Designing a minibinder against a VCBS repeat-containing protein

The target is a VCBS repeat-containing protein from a Gemmatimonadota bacterium, and the sequence used here may be one domain of it.

Target sequence: MPPSRWRSGTPIRWPLLSCLLMLAACAPTLAGPDGFPLSPAEQAALRPLLAAHPGARLARRADHTAPLLAEYLADHPGFHPYFSRADVDQSGRPDLLVALVARGTLGPEFTLYFFRDSAAGFGAPVRLGQPLPFADSAILPGEGGLYLGPLESDAGFFFTWNPVTGRLEEVRDSTS

The site is built mostly from target loops, including those around Pro133 and Asp154, together with the strand residue Phe157 and a helical stretch from Pro67 to Asp75. The binder has 68 residues and meets this surface with two helices.

Starting binder: DDELEELKSDIRRLQRRYARMAAVVARAARRAGGGRRGRRRQRRRELALAGQKSFLDWAIRRYELLSQ

Predicted complex (target, then binder):
């Protein structure tokens, strides 16, 4: 069989939007953790993040080792410790919170990312602190903030949305 | 350097929070009813405390690794 020419049969003067649509049409579908379906916008946001971290993957429920998760899920069906949608920045649009997991020297290492949603789509990922042990911890978003730490505990890290700075800011004023 | 100092500060906070929660869980164990609901509630508190300990232990281990 002669090799078909790589030419699409279209002029090179295609609009940039047409080129972007052609690239998007060729992108493989990205599955969410544990079978959670991802919207096209979420796939577009997560694909560059995963490409930038080739040794990492989206963390799954099975990556969570604390026995409390099973009892927590009984009270919160559909909860995922490493994947959440919530209006953290109080924009009226659900933001995206995910954990990537990779092999580290001390075992699995998790890195947490926050994506703001807007009318223009998801923004660049914001890393939430340093890689931490999250095998026994979860992402618990709320309106205007989030908690990162063990379930049913206050030992983790709290973040609040600061509308003046436009950032999620860690609450570091612990009573020492 | 900055990562190590931040991690040390986090460990200190986690140690205090663990000690506080361990005391609360121990007091709740002394007051827990012997009934099914009381035992389930106490088991859940103990599971939460264990998760908190694992979080602290990993932070300490990471500090040790990075400080070599």
């Amino acid at each position: 069989m002669p090799p078909s020419r790589w030419r699409s049969g279209t002029p090179i003067r295609w609009p940039l939007l047409s080129c972007l649509l052609m690239l998007a049409a060729c992108a493989p579908t990205l599955a969410g953790p544990d079978g959670f379906p991802l919207s096209p916008a979420e796939q577009a946001a997560l694909r560059p993040l995963l490409a930038a971290h080739p040794g990492a993957r989206l963390a799954r429920r099975a990556d969570h080792t604390a026995p409390l998760l099973a009892e927590y899920l009984a009270d919160h069906p559909g909860f995922h410790p490493y994947f959440s949608r919530a209006d953290v920045d109080q924009s009226g649009r659900p933001d995206l919170l995910v954990a990537l997991v990779a092999r580290g020297t001390l075992g699995p290492e998790f890195t947490l990312y926050f994506f703001r949603d807007s009318a223009a789509g998801f923004g660049a990922p914001v890393r939430l602190g340093q890689p931490l042990p999250f095998a026994d911890s979860a992402i618990l978003p709320g309106e205007g903030g989030l908690y990162l730490g063990p379930l049913e505990s206050d030992a983790g890290f709290f973040f609040t949305w600061n509308p003046v700075t436009g950032r999620l800011e860690e609450v570091r004023d612990s009573t020492s | 350097d900055d990562e190590l100092e931040e991690l040390k500060s986090d460990i200190r906070r986690l140690q205090r929070r663990y000690a506080r929660m361990a005391a609360v869980v121990a007091r709740a164990a002394r007051r827990a009813g012997g009934g099914r609901r009381g035992r389930r509630r106490q088991r859940r508190r103990e599971l939460a405390l264990a998760g908190q300990k694992s979080f602290l232990d990993w932070a300490i281990r990471r500090y040790e690794l990075l400080s070599q």

All structures and binding effects here come from computation, and none has been measured in a laboratory. Every mutation is made in the binder, and each mutant is compared with the reference, the best design so far.

Is the Arg17→Lys mutant worth pursuing? Yes, it is predicted to bind far better, and it becomes the reference. Arg17, in the first helix, rests against the target's Asp154 and Ala155 and hydrogen-bonds to the backbone of Asp154 and Gly156. Lysine gives up the Gly156 bond but adds a salt bridge to Asp154, while the binder's Arg20 loses its own bridge to that residue and Arg13 eases off the target's Phe157. The shorter side chain probably places its charge better against the aspartate.

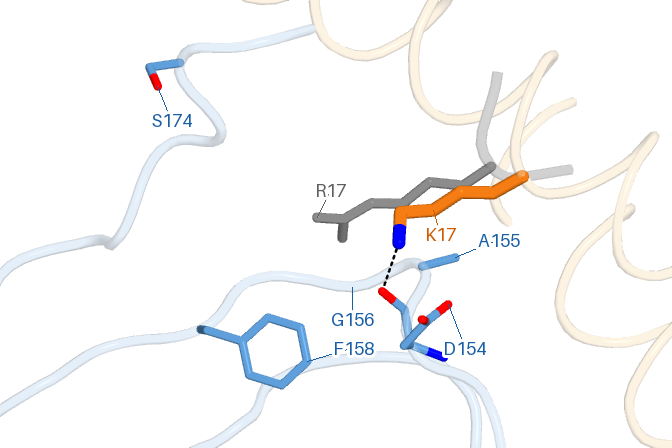
Arg17→Lys near the target's Asp154, Ala155 and Gly156, with the old side chain gray, the new one orange and target residues blue. In every panel, a dashed line is a polar contact in that particular model; some don't hold up in repeat predictions, and the text doesn't count them.

Is Gly51→Ser a good idea or a bad one? Neither, really, as predicted binding holds steady, and the reference stays. Gly51, in the second helix, only grazes the target's Asp136 and Pro150. Serine does the same and also brushes Ala66, so a small side chain seems to fit without adding much.

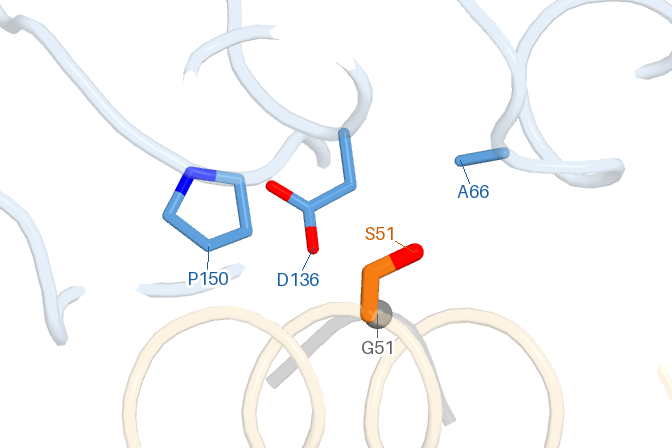
Gly51→Ser beside the target's Ala66, Asp136 and Pro150.

Should we keep or toss Arg44→His? Toss it, since modelled binding worsens. From the second helix, Arg44 lies against the target's Leu68, Glu71 and Glu152 and forms salt bridges with Asp75 and Glu152. Histidine still meets Leu68 and Glu71 and hydrogen-bonds to Glu152, but the bridges go. Although the binder's Arg40 now pairs with Asp75, a short, mostly neutral side chain appears to serve this acidic patch less well.

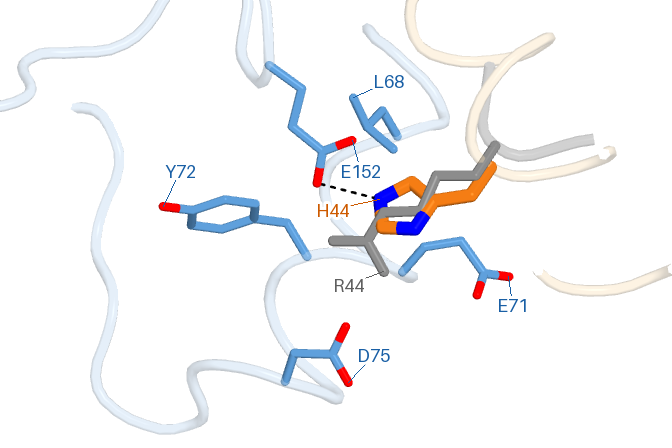
Arg44→His among the target's Leu68, Glu71, Asp75 and Glu152.

Is Arg13→Leu with Lys17→Ala worth pursuing? No, the pair is predicted to bind far worse. In the first helix, Arg13 hydrogen-bonds to the backbone of the target's Ala155 and Gly156, whereas leucine merely skims Arg172. Alanine at 17 keeps the contact with Ala155 but loses both the hydrogen bond and the salt bridge to Asp154. Stripping these polar links from one loop is the likely cause, though the share of each mutation is unknown.

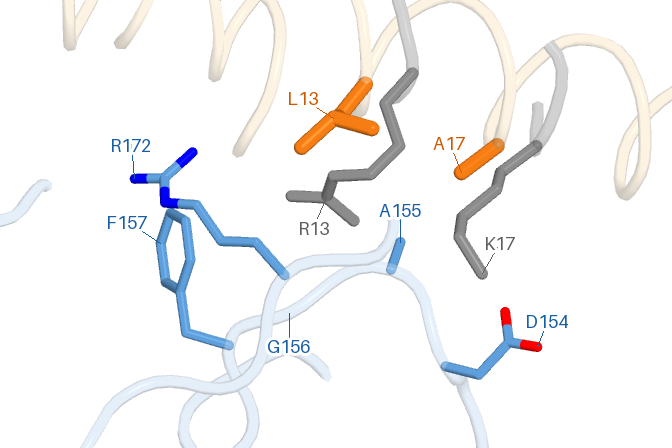
Arg13→Leu and Lys17→Ala by the target's Asp154, Ala155, Gly156 and Arg172.

Would Asp10→Glu with Arg40→Lys be a good idea? It looks like a bad one, because computed affinity drops. Asp10, in the first helix, sits against the target's Phe157 and pairs with Arg172, while the longer glutamate loses the salt bridge and hardly reaches the ring. In the second helix, Arg40 grazes the target's Glu71 and lysine finds no lasting partner. Both charges are preserved, which suggests that reach and shape matter, but neither mutation is tested alone.

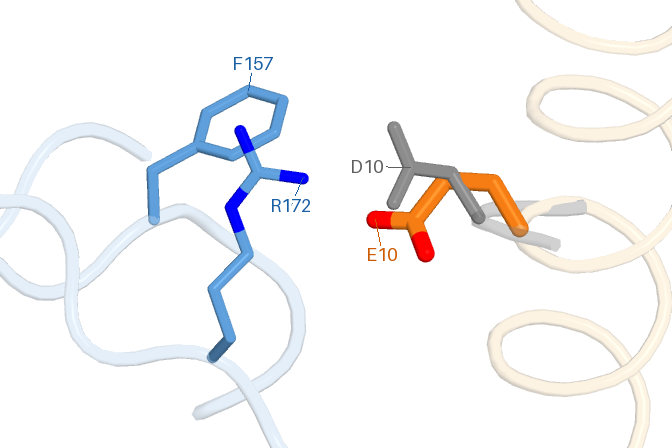
Asp10→Glu next to the target's Phe157 and Arg172.

Do we keep or toss Arg13→Ile with Arg44→Met? We toss it, as binding is expected to weaken. Isoleucine trades the backbone bonds to the target's Ala155 and Gly156 for contact with Asp173. Methionine stays against the target's Leu68 and Glu71 but cannot form salt bridges to Asp75 and Glu152. The binder's Arg40 takes up Asp75, and Arg20 replaces Lys17 in the bridge to Asp154, apparently without making up the loss. Either mutation could be responsible.

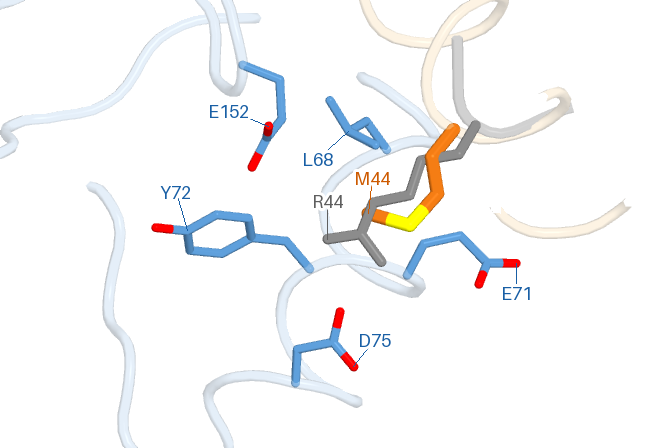
Arg44→Met among the target's Leu68, Glu71, Asp75 and Glu152.

Does Leu47→Phe deserve pursuing? No, its predicted binding is far worse. Leu47, in the second helix, nestles against the target's Pro67 and Leu68, a nonpolar pair that suits its hydrocarbon side chain. Phenylalanine meets the same residues, so the contacts do not explain the drop.

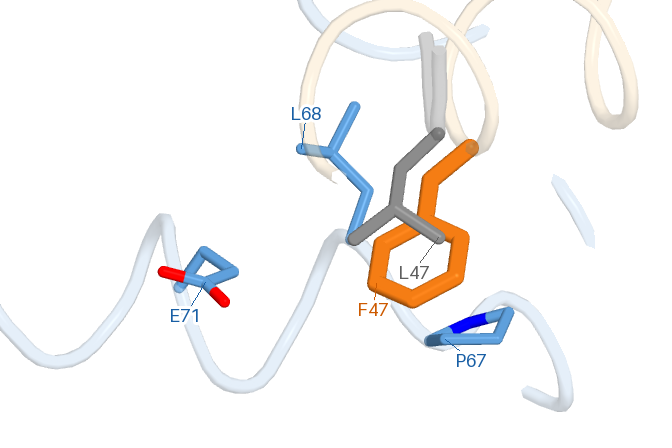
Leu47→Phe against the target's Pro67, Leu68 and Glu71.

Is Gly51→Leu a good or a bad idea? A bad one, with a large fall in predicted affinity. Glycine lies just off the target's Asp136 and Pro150, but the leucine mutant cannot be placed on the target with confidence, so its contacts are unknown. Since serine is tolerated, the gap is plausibly too narrow for a bulky, branched side chain.

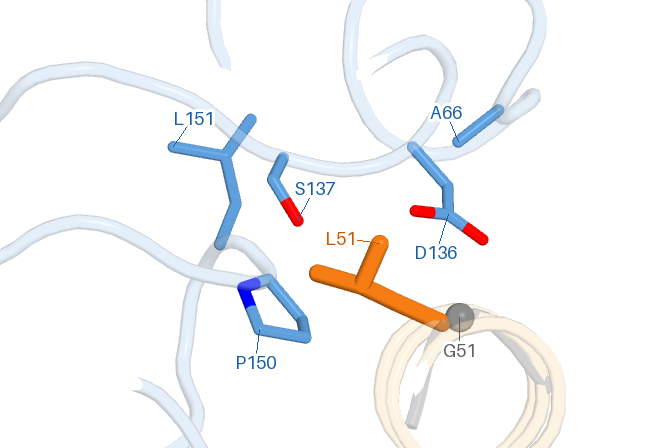
Gly51→Leu laid onto the reference's pose, near the target's Ala66, Asp136, Ser137, Pro150 and Leu151.

Keep or toss Glu6→Leu with Leu47→Tyr? Either would do, since modelled binding is about the same, and the reference stays. Position 6, in the first helix, only brushes the target's Arg172 before and after. Tyrosine keeps the contacts with the target's Pro67 and Leu68 and extends to Glu71, while the binder's Lys17 loses its bond to the Asp154 backbone. Ring size alone is therefore unlikely to explain the phenylalanine result. The hydroxyl may suit the polar edge of the patch, or Leu6 may offset a loss.

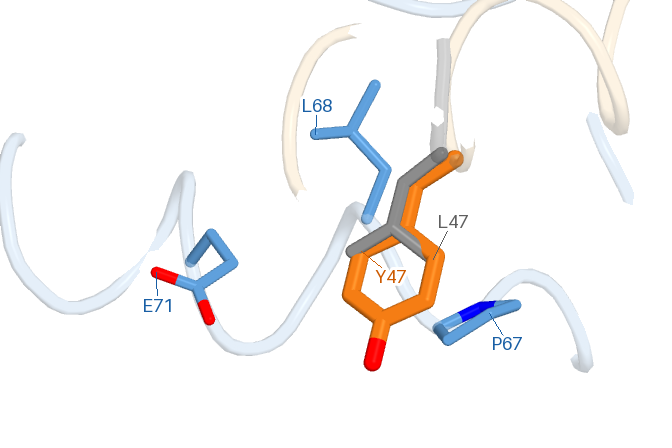
Leu47→Tyr against the target's Pro67, Leu68 and Glu71.

Is Glu6→Arg with Ala59→Phe worth pursuing? Yes, it is predicted to bind better, and both mutations join Lys17 in the new reference. Ala59, in the second helix, has no stable partner, whereas phenylalanine settles against the target's Pro133 and Phe157, whose rings offer good nonpolar packing. Arg6 puts a positive charge near the target's Arg172, which glutamate only grazed, and the binder's Asp10 loses its salt bridge there. The new packing is the likelier source of the gain, but no mutant separates the two changes.

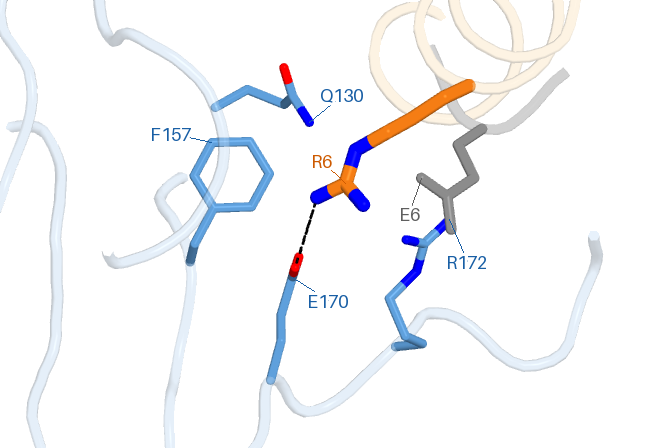
Glu6→Arg near the target's Gln130, Phe157, Glu170 and Arg172.

Is Gly51→Ser a good idea on this reference? It is neither good nor bad, as computed binding holds steady, and Gly51 stays. Serine keeps glycine's faint contacts with the target's Asp136 and Pro150 and adds equally faint ones with Ala66 and Leu68. Again it seems to fit without gripping.

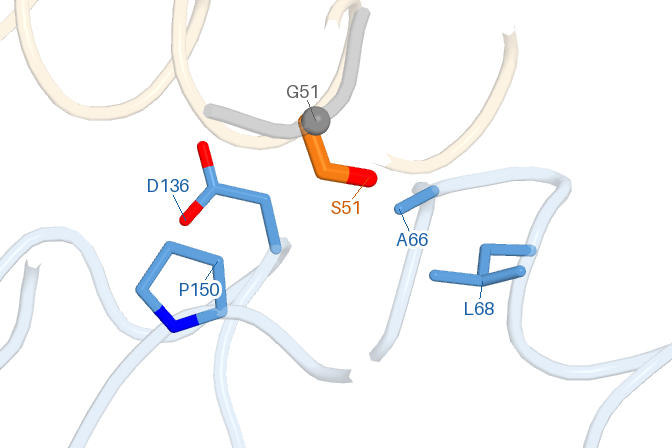
Gly51→Ser beside the target's Ala66, Leu68, Asp136 and Pro150.

Should Lys8→Arg be kept or tossed? It hardly matters, because predicted binding is essentially unaffected, so the reference stands. Neither side chain at this first-helix position engages the target, and the charge is unchanged. The binder's Trp58 gains contact with the target's Leu132, to no evident benefit.

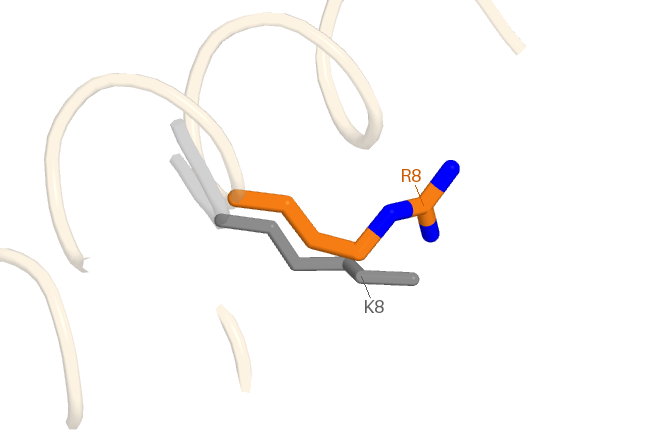
Lys8→Arg, with no target residue close enough to be drawn.

Is Ala19→Leu with Arg31→Ala worth pursuing? Not for binding, which is expected to stay about level, and neither is carried forward. Both positions lie in the first helix and lack lasting contact with the target before or after, which probably explains why added bulk and a lost charge go unnoticed.

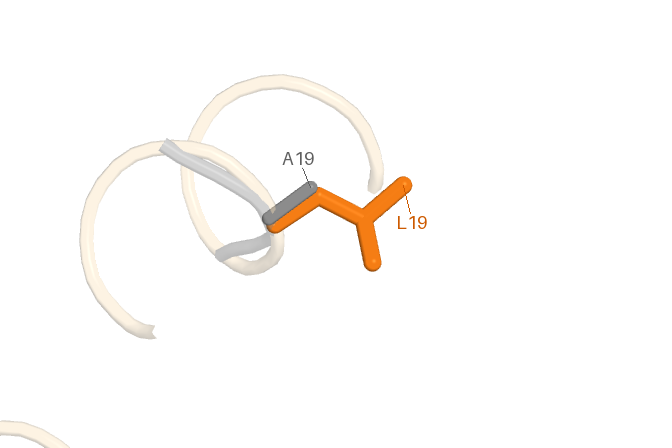
Ala19→Leu, with no target residue near enough to be drawn.

Is Arg39→Gln with Arg62→Leu a good or a bad idea? Neither, as modelled affinity scarcely moves, and the reference is unchanged. Both are in the second helix, where position 39 stays clear of the target. Arg62 skims the target's Leu106 and Glu109, while leucine rests firmly on Leu106, and the binder's Phe59 gains contact with the target's Leu132. The extra nonpolar packing brings no apparent gain.

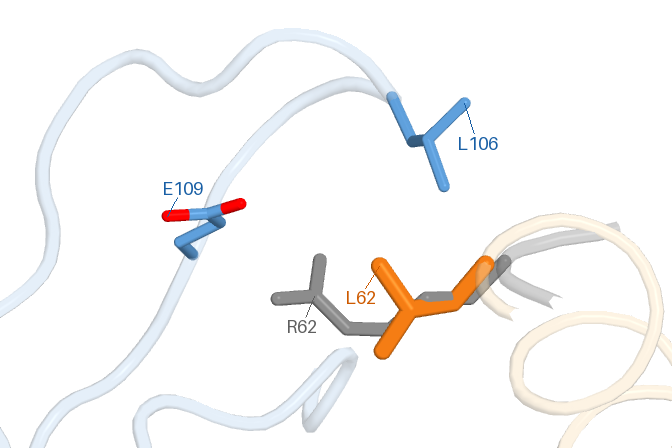
Arg62→Leu by the target's Leu106 and Glu109.

Do we keep or toss Arg62→Leu on its own? Either is reasonable, with predicted binding about the same, so Arg62 remains. Leucine again swaps light contact with the target's Leu106 and Glu109 for closer packing on Leu106. With a nonpolar and an acidic neighbor, this spot seems to accept either kind of side chain.

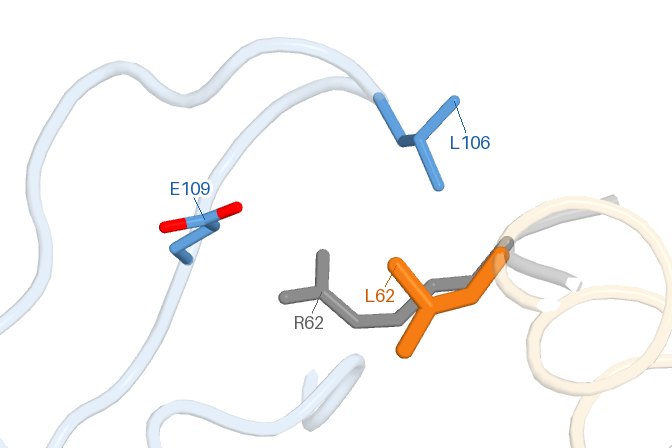
Arg62→Leu as a single mutation, by the target's Leu106 and Glu109.

Is the Ala48→Tyr mutant worth pursuing? No, it is predicted to bind far worse. Ala48, in the second helix, lightly touches the target's Leu68, Leu151 and Glu152, and tyrosine presses against Glu152 and Ser153. More contact need not mean a better fit, and the large ring may crowd the loop that the binder's Arg44 and Lys17 also hold.

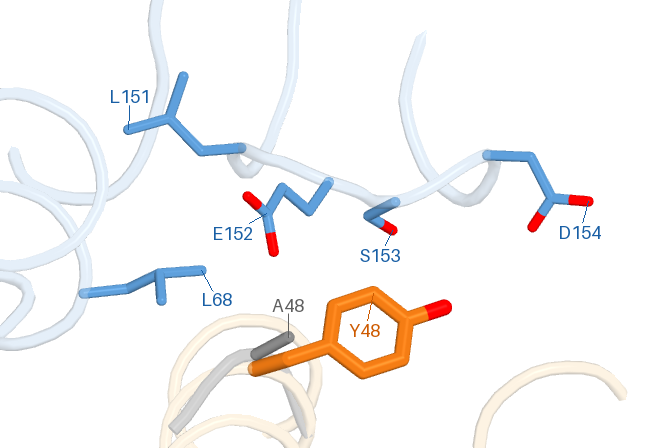
Ala48→Tyr near the target's Leu68, Leu151, Glu152 and Ser153.

Would Ser9→Asn with Arg20→Tyr be a good idea? It makes little difference, as computed binding holds steady, and neither is adopted. These first-helix positions make no sustained contact with the target before or after. Arg20 pairs with the target's Asp154 in the starting design, but Lys17 now has that role, which probably leaves the arginine dispensable.

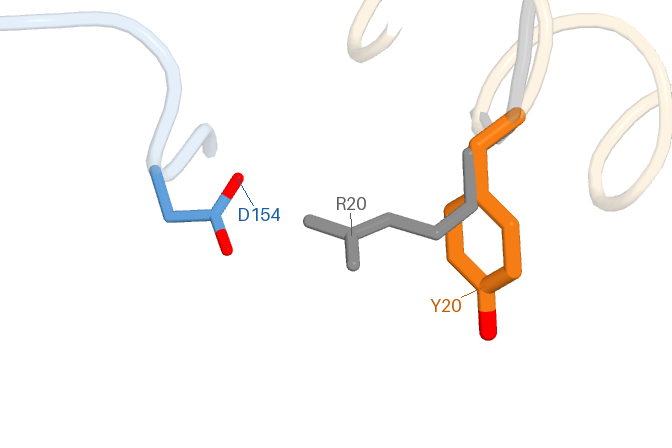
Arg20→Tyr near the target's Asp154.

The best design overall carries Glu6→Arg, Arg17→Lys and Ala59→Phe. It is predicted to bind far better than the starting design, and its interface is modelled with confidence.

Final binder: DDELERLKSDIRRLQRKYARMAAVVARAARRAGGGRRGRRRQRRRELALAGQKSFLDWFIRRYELLSQ

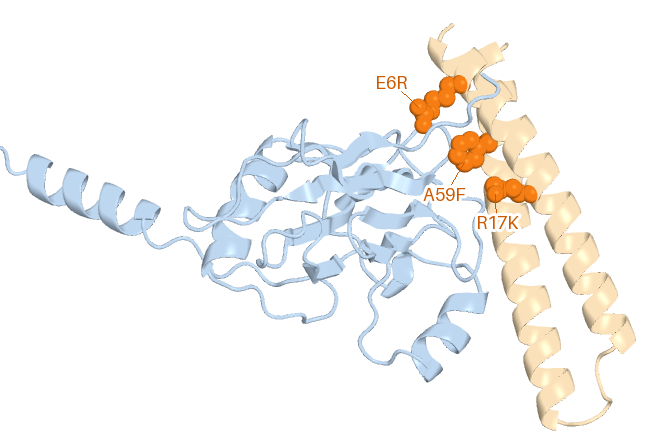
The whole final complex, with the target pale blue, the binder pale orange and the side chains that differ from the start as orange spheres.

The predictions favor a binder that meets the target's acidic residues with well-placed positive side chains. Lysine at binder position 17 pairs with the target's Asp154, and arginine at 44 bridges Asp75 and Glu152. Arginine at 13, which bonds to the backbone of the target's Ala155 and Gly156, and aspartate at 10, against Phe157, also look worth keeping, though they are changed only in double mutants.

The predictions also favor nonpolar packing from the second helix, with Leu47 on the target's Pro67 and Leu68, and Phe59, tested only together with Arg6, on Pro133 and Phe157. The binder's Phe55, Trp58 and Leu65 extend this surface, and Gln52 and Ser54 hydrogen-bond to the target's Ser153 and Asp136, but none of these is varied. Binder position 62 accepts arginine or leucine, and positions away from the target tolerate the changes tried.

The modelled results call for small residues where the binder lies close to the target, with alanine at 48 and glycine or serine at 51. They argue against bulk at those two positions, against phenylalanine at 47, and against giving up the positive side chains at 13, 17 and 44.